Engineer: The target is large ribosomal subunit protein eL18 from Nanoarchaeum equitans: MVKPTGPTDVNVRKLIRQLEKTKRPIFKYIAELLSKPKRRKKHFVVNLWKIEKHSNDGDTIIVPGKVLGSGELTKDVKVVALSFSQTALEKLKDKAIYLENFVEQAKDKKLPNTKILI

The starting binder is a nanobody, numbered sequentially along its chain: QVQLQESGGGLVQPGGSLRLSCAASGFTFSTYNVGWVRQAPGEGREWVSAIDGINGDTYYADSVKGRFTIARDNVKNTLYLLMDSLKSDDTAVYYCARFRQGGRNGGWDIYYWGQGTQVTVSS

Here is the predicted structure of the unmutated complex.
Amino acid sequence: MVKPTGPTDVNVRKLIRQLEKTKRPIFKYIAELLSKPKRRKKHFVVNLWKIEKHSNDGDTIIVPGKVLGSGELTKDVKVVALSFSQTALEKLKDKAIYLENFVEQAKDKKLPNTKILI
Amino acid sequence: QVQLQESGGGLVQPGGSLRLSCAASGFTFSTYNVGWVRQAPGEGREWVSAIDGINGDTYYADSVKGRFTIARDNVKNTLYLLMDSLKSDDTAVYYCARFRQGGRNGGWDIYYWGQGTQVTVSS
Repeated sequence: MVKPTGPTDVNVRKLIRQLEKTKRPIFKYIAELLSKPKRRKKHFVVNLWKIEKHSNDGDTIIVPGKVLGSGELTKDVKVVALSFSQTALEKLKDKAIYLENFVEQAKDKKLPNTKILI
Repeated sequence: QVQLQESGGGLVQPGGSLRLSCAASGFTFSTYNVGWVRQAPGEGREWVSAIDGINGDTYYADSVKGRFTIARDNVKNTLYLLMDSLKSDDTAVYYCARFRQGGRNGGWDIYYWGQGTQVTVSS
């Protein structure tokens, strides 16, 4: 029987604490998703084509995991993630926002058109 | 298309002041990290200042902190750099830029910049 384990990356654990300190429901929910065992977190890997499919111009898309570079993203969106592949970074340019930066910058801001995508 | 046009550079004596401007088109200034980088002759680019696109916080390199002020006019879609107490070490081409902030251990990635404006500080 395989027992679930929490995150092992020191930086991910720090981010979870950062999210929880905001006391905001959306960030606490993201912290919950990031706290899942490593096996379950493999489902939080999202390619650009999926972001394109499920987003509208003006959206902020939060992936509680990694964004990969397959497909294209033509919509005017912000993509927030724990990490990005090199291909994703090259295609997204400054649309890519690391989750640790986003949390600090947005903790006191309204978050219209913000979606979590998994 | 993203366009950035810098202006306001010139020749000034040490201790003098200048105001740089950057007119932006092709994007909404208020939703992106924007700021200034500079490049002295024979040197790499040095990050100078930024405004965070989400919360509007301002950031400055240690070399300019207390002397330079970054400001943004969202109605005119214009970014400013107010430079006071200028030194010869401030001589450079100044570029208006859009940035991506790296992770916990990263710096700033620059993706769009203009043609630049020359600032020369000499006696």

Analyst: All structures and outcomes here are computed predictions, untested by experiment.

Engineer: Does R104T, in CDR3, reduce the binder's affinity for the target?

Analyst: Yes, predicted affinity decreases, so the starting design remains our reference. The substitution removes a long, positive side chain, but neither design has a reliable pose from which to read a cause.

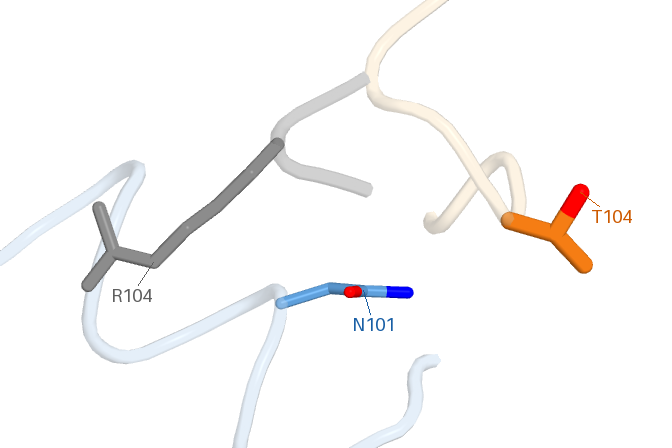
R104T near target N101, with the old binder laid onto the new pose, the old side chain gray, the new one orange and the target blue. Each close-up shows one of several predicted models, with close polar atoms joined by dashes; the text counts only contacts that most of the models share.

Engineer: What's the effect of Y111V, also in CDR3?

Analyst: Negative, as modelled, and the reference stays. An aromatic ring gives way to a small branched side chain, but the binder's placement is still too uncertain to explain the loss.

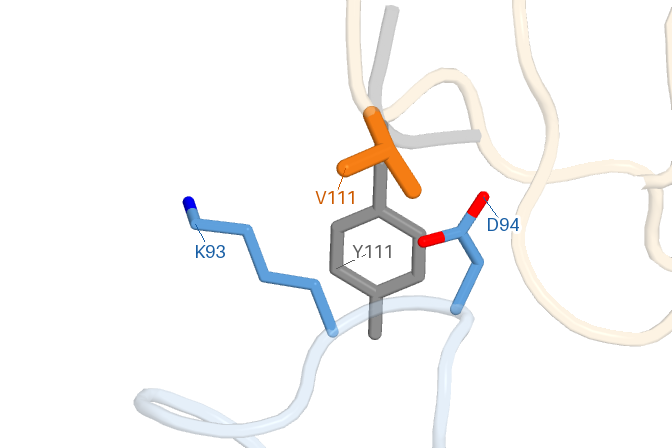
Y111V with target K93 and D94.

Engineer: Is D52N, in CDR2, a gain or a loss for binding?

Analyst: A predicted gain, and it becomes the reference. The binder now takes a definite pose, with N52 resting against target Q105 and hydrogen bonding to it. Asparagine keeps aspartate's size, drops the charge and adds a hydrogen bond donor, which may suit the glutamine better.

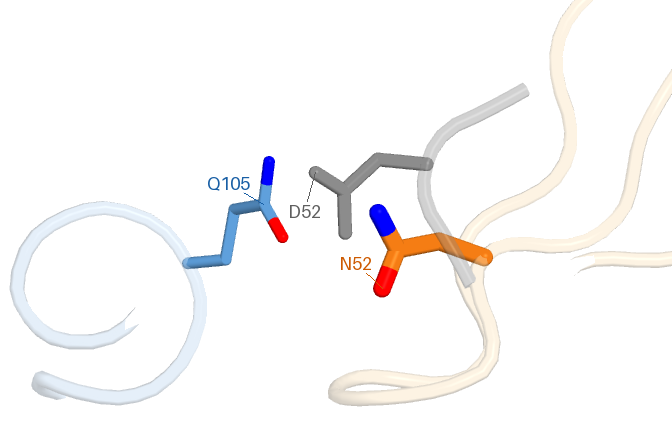
D52N with target Q105.

Engineer: Does Y111N reduce affinity?

Analyst: No, predicted affinity seems steady, so the reference keeps Y111. The tyrosine lies against target K93 and D94, while asparagine touches K93 and hydrogen bonds to the backbone of D94. The ring appears dispensable at this loop.

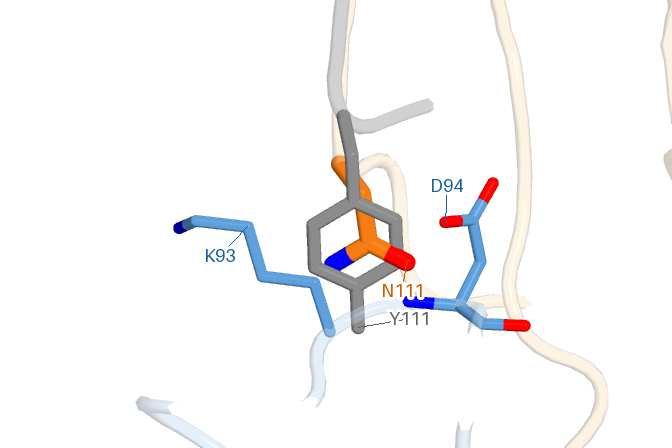
Y111N with target K93 and D94.

Engineer: What's the effect of G103L, in CDR3?

Analyst: Neutral in the prediction, and it isn't kept. Like glycine, leucine only grazes target Y98 and N101, so the added hydrophobic bulk seems to find little use. Binder R104 gains a hydrogen bond to the backbone of target L82, while binder R100 loses one to that of target K93.

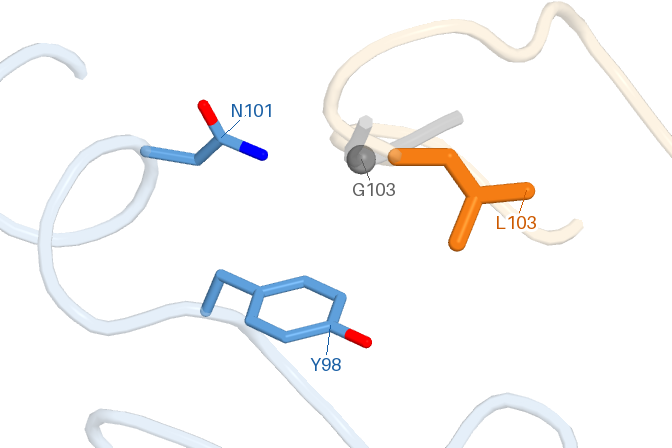
G103L with target Y98 and N101.

Engineer: With N52 in place, is Y111V a gain or a loss?

Analyst: A computed gain, so V111 joins N52 in the reference. Valine sits against target K93 and D94 just as tyrosine does, so the contacts offer no clear reason. The same substitution hurts the starting design, which shows how much the background matters.

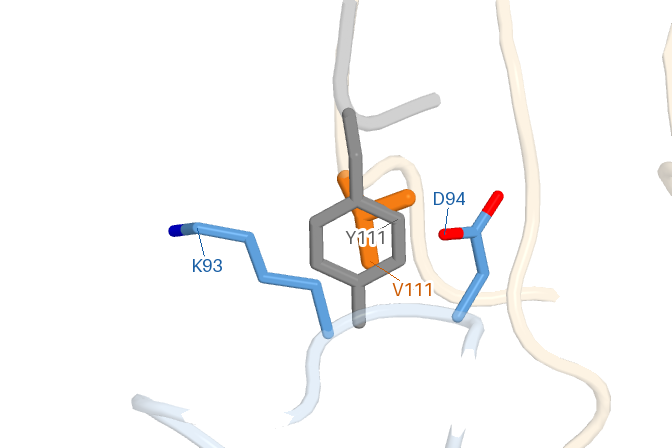
Y111V with target K93 and D94.

Engineer: Does G102I, in CDR3, reduce affinity?

Analyst: Probably, by the prediction, so G102 stays. The glycine's backbone hydrogen bonds to target N101, whereas isoleucine makes no lasting contact. A bulky, branched residue may keep the loop from taking the shape that bond needs.

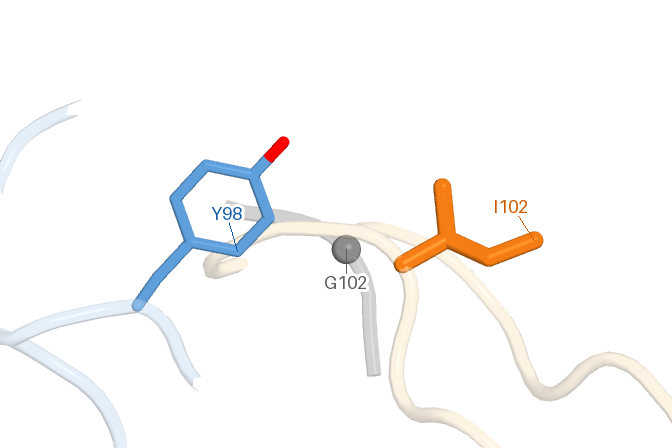
G102I with target Y98.

Engineer: What does I54Q, in CDR2, do to binding?

Analyst: The predicted effect is strongly negative, and I54 stays. Isoleucine nestles against target I97, F102, Q105 and A106, a largely hydrophobic patch. Glutamine still touches F102 and Q105 and adds hydrogen bonds to target K78 and K109, but leaves I97 and A106. The polar bonds apparently cannot repay the lost nonpolar fit.

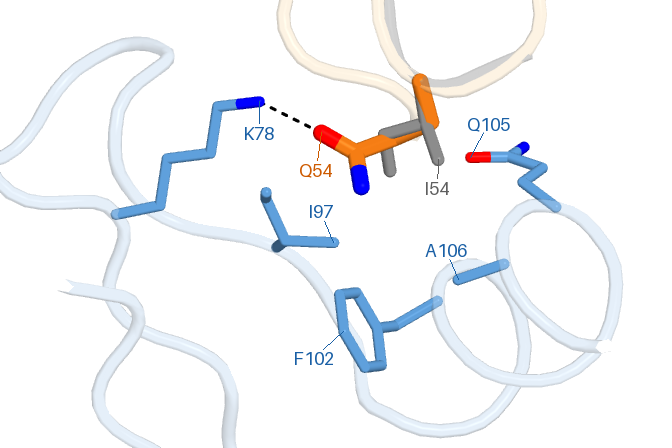
I54Q with target K78, I97, F102, Q105 and A106.

Engineer: Is G103Y a gain or a loss?

Analyst: A wash, as modelled, so the reference is unchanged. Where glycine hardly reaches the target, tyrosine lies against target Y98 and E100 and hydrogen bonds to E100. However, binder N52 loses its hydrogen bond to target Q105, which may offset the new contacts.

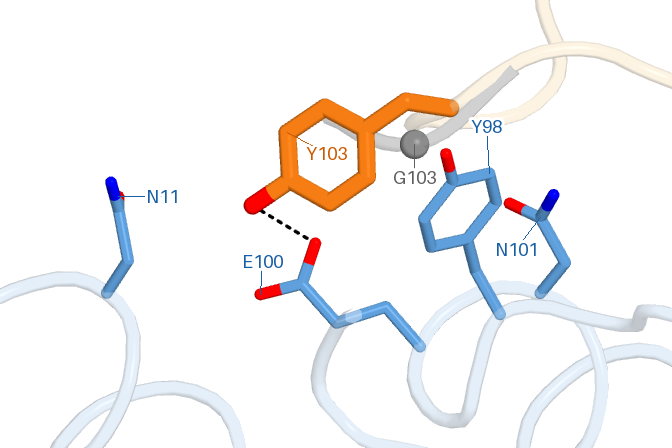
G103Y with target N11, Y98, E100 and N101.

Engineer: Does F99L, in CDR3, reduce affinity?

Analyst: No, computed affinity holds steady, and the reference keeps F99. Both hydrophobic side chains merely brush target D94, so little changes directly at the interface.

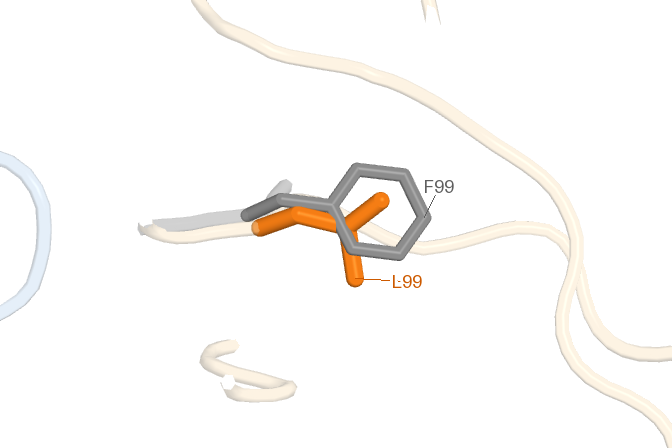
F99L, with no target residue close enough to draw.

Engineer: What's the effect of R100V, in CDR3?

Analyst: Negative, by the prediction, so R100 stays. Arginine hydrogen bonds to the backbones of target L89 and K93 and leans on L89 and D94. Valine keeps only the D94 contact, presumably because its side chain lacks both the reach and the donors to engage those carbonyls.

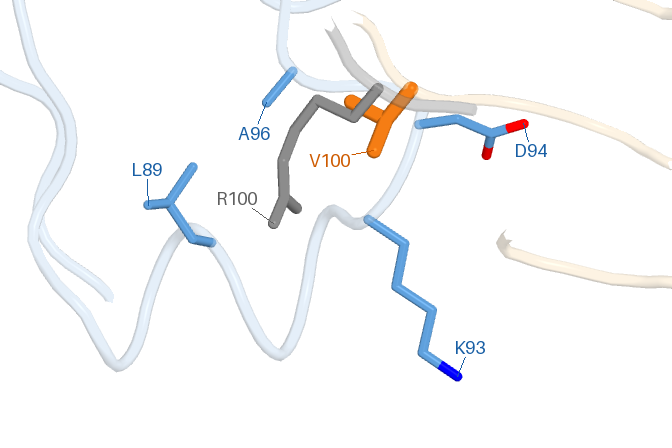
R100V with target L89, K93, D94 and A96.

Engineer: Is the G103R/V111Y variant a gain or a loss?

Analyst: Neither, as predicted, and the pair isn't kept. Unlike glycine, R103 forms a salt bridge with target E100, lies against target Y98 and hydrogen bonds to the backbone of target L82. Y111 touches target K93 but lacks valine's contact with D94. Since valine beats tyrosine once N52 is present, the substitutions may cancel.

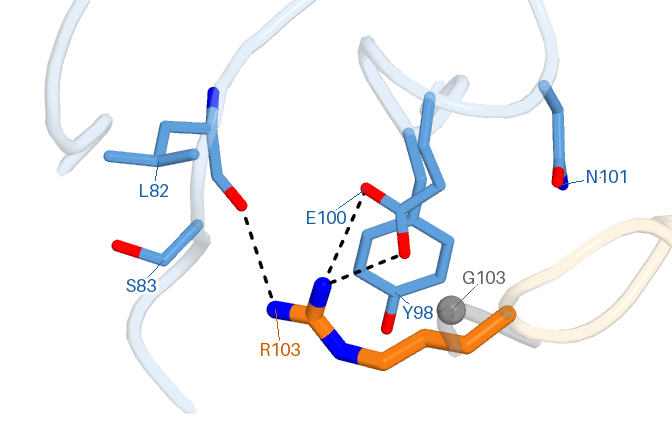
G103R with target L82, S83, Y98, E100 and N101.

Engineer: Does F99L/G103R reduce affinity?

Analyst: No, predicted affinity increases greatly, and both substitutions enter the reference. R103 again engages target L82, Y98 and E100, salt bridge included, while L99 only skims target D94, as phenylalanine does. The arginine supplies the visible new contacts, but it isn't tested alone and F99L alone is neutral, so the credit belongs to the pair.

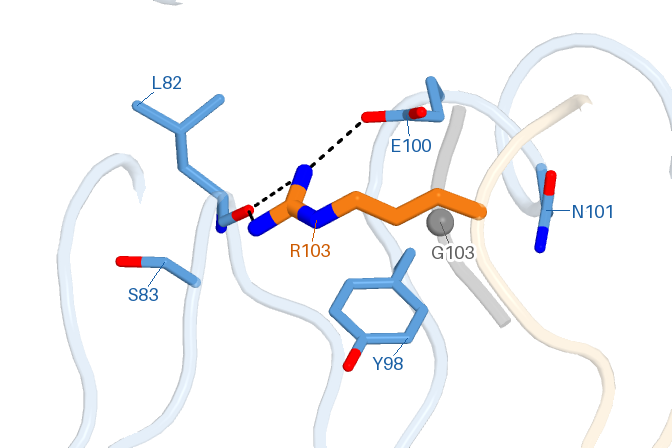
G103R with target L82, S83, Y98, E100 and N101.

Engineer: What's the effect of L99Y?

Analyst: Negative, as computed, so L99 stays. Either residue scarcely meets target D94, but with tyrosine, binder R104 loses its salt bridge to target E100. Position 99 may act indirectly, by shaping CDR3.

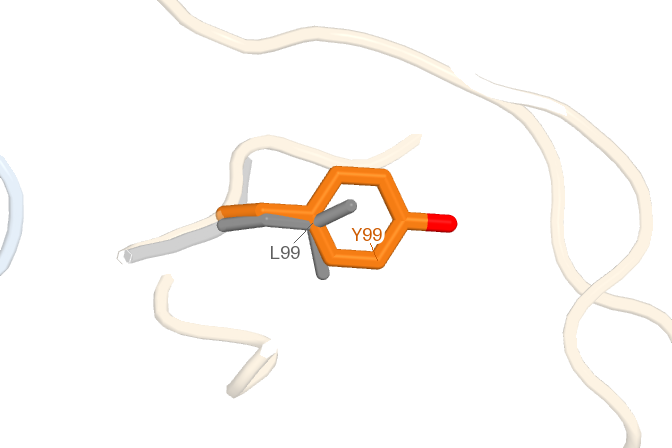
L99Y, with no target residue close enough to draw.

Engineer: Is N52D/Q101Y, spanning CDR2 and CDR3, a gain or a loss?

Analyst: A large predicted loss, and the reference stands. Binder N52 and Q101 each hydrogen bond to target Q105. Their replacements still touch it, and Y101 also meets target N101, but those bonds are gone. That plausibly explains the drop, though this variant cannot divide the blame.

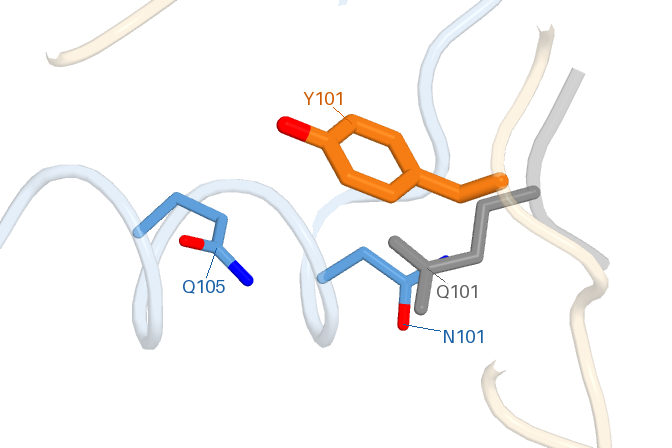
Q101Y with target N101 and Q105.

Engineer: Does D57N/L99G, in the same two loops, reduce affinity?

Analyst: Yes, predicted affinity falls sharply, and neither is kept. In the reference, D57 has no stable target contact and L99 only brushes target D94, yet the variant has no dependable pose. Glycine might loosen CDR3, or D57 might matter indirectly; the contacts don't say.

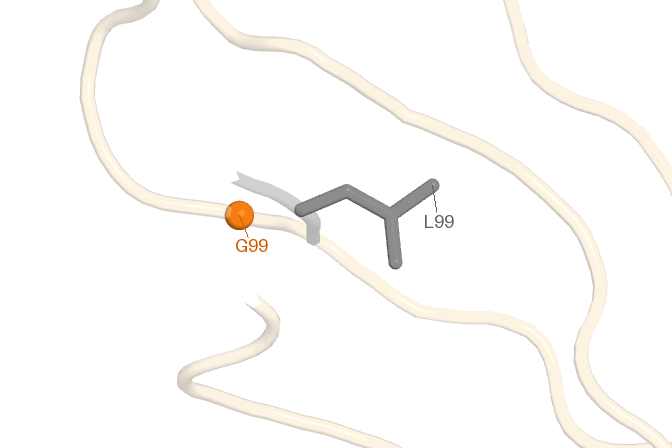
L99G, with the old binder laid onto the new pose and no target residue close enough to draw.

Engineer: What's the effect of N55H, in CDR2?

Analyst: Strongly negative in the prediction, so N55 stays. Both side chains rest on target Q105, but binder R104 loses its salt bridge to target E100, and binder R100 no longer lies against target L89. The larger ring may shift how the whole binder sits.

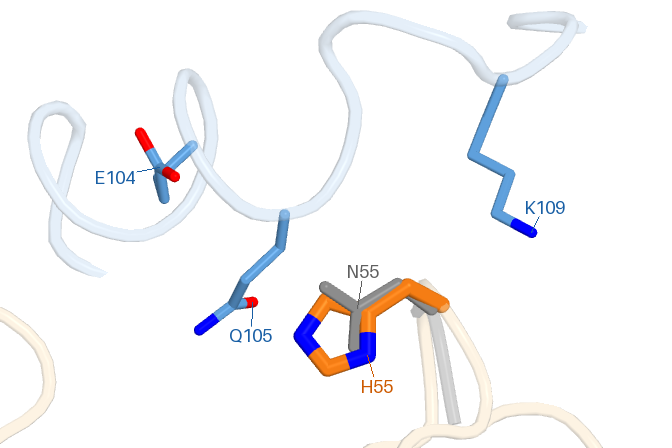
N55H with target E104, Q105 and K109.

Engineer: Is G53S, in CDR2, a gain or a loss?

Analyst: A modelled gain, and it becomes the reference. Glycine has no persistent contact and serine only grazes target K78, but CDR1 rearranges. Binder T28 gains a backbone hydrogen bond to target D76, and binder T31 settles against target V77. Some contacts with target K78 and L89 are lost, so better seating is only a possible explanation.

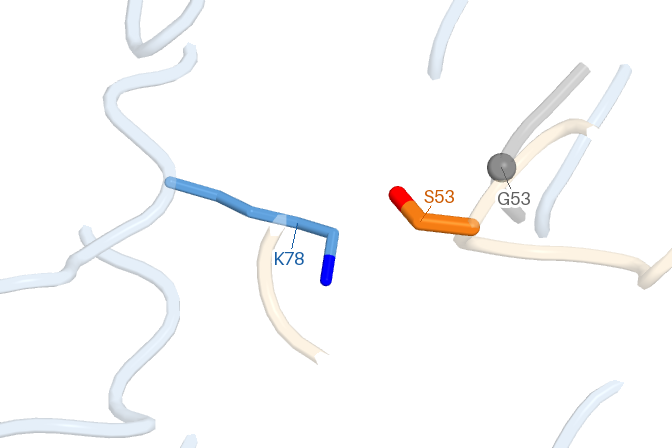
G53S with target K78.

Engineer: Does N52D on its own reduce affinity?

Analyst: Yes, predicted affinity decreases, so N52 stays. Aspartate loses the hydrogen bond to target Q105 and hardly touches it. This matches the gain from the opposite substitution and suggests that the site prefers a neutral amide.

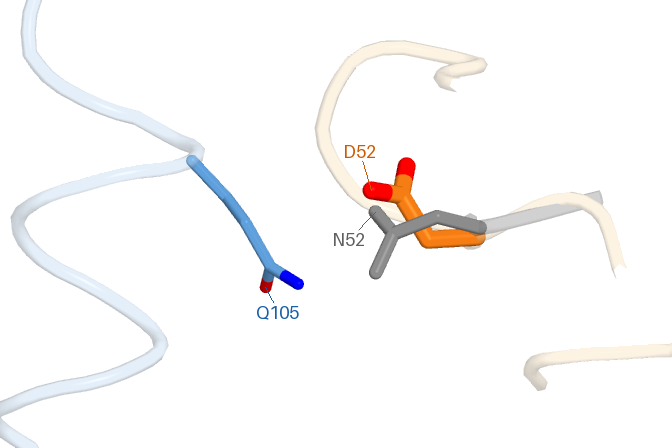
N52D with target Q105.

Engineer: Which design is best overall?

Analyst: The one carrying D52N/G53S/F99L/G103R/Y111V, which has a confidently modelled interface and is predicted to bind far better than the start: QVQLQESGGGLVQPGGSLRLSCAASGFTFSTYNVGWVRQAPGEGREWVSAINSINGDTYYADSVKGRFTIARDNVKNTLYLLMDSLKSDDTAVYYCARLRQGRRNGGWDIVYWGQGTQVTVSS

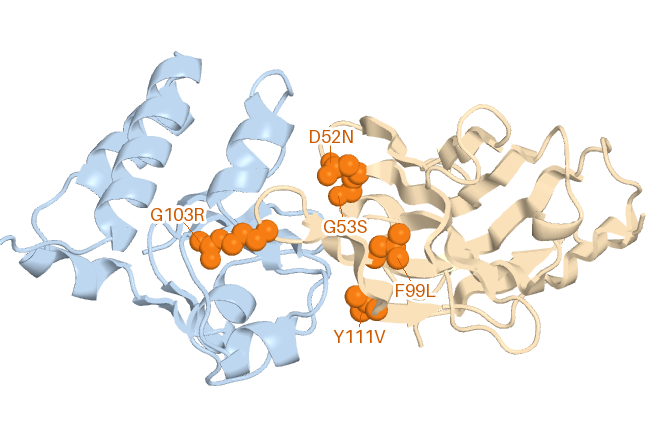
The whole final complex, with the target pale blue, the binder pale orange and side chains that differ from the start as orange spheres.

Engineer: What does this target want from a binder?

Analyst: In CDR2, the predictions favor hydrophobic I54 against target F102 and A106, with serine beside it at 53. They favor neutral amides around target Q105, supplied by binder N52, N55 and Q101. CDR1 meets target D76 through K78 using T28, T31 and Y32, though no variant tests those positions.

In CDR3, they favor long, positive side chains: binder R103 and R104 at target E100, and binder R100 beside target D94, where the untested binder R98 makes a salt bridge. They also favor glycine at 102, whose backbone bonds to target N101, leucine at 99 when paired with R103, and valine at 111 once N52 is present.

They disfavor aspartate at binder position 52, polar glutamine at 54, histidine at 55, tyrosine at 99, short replacements for R100 or R104, and probably bulk at 102. Added contacts alone don't ensure better predicted binding, and a substitution is best judged in the background where it will be used.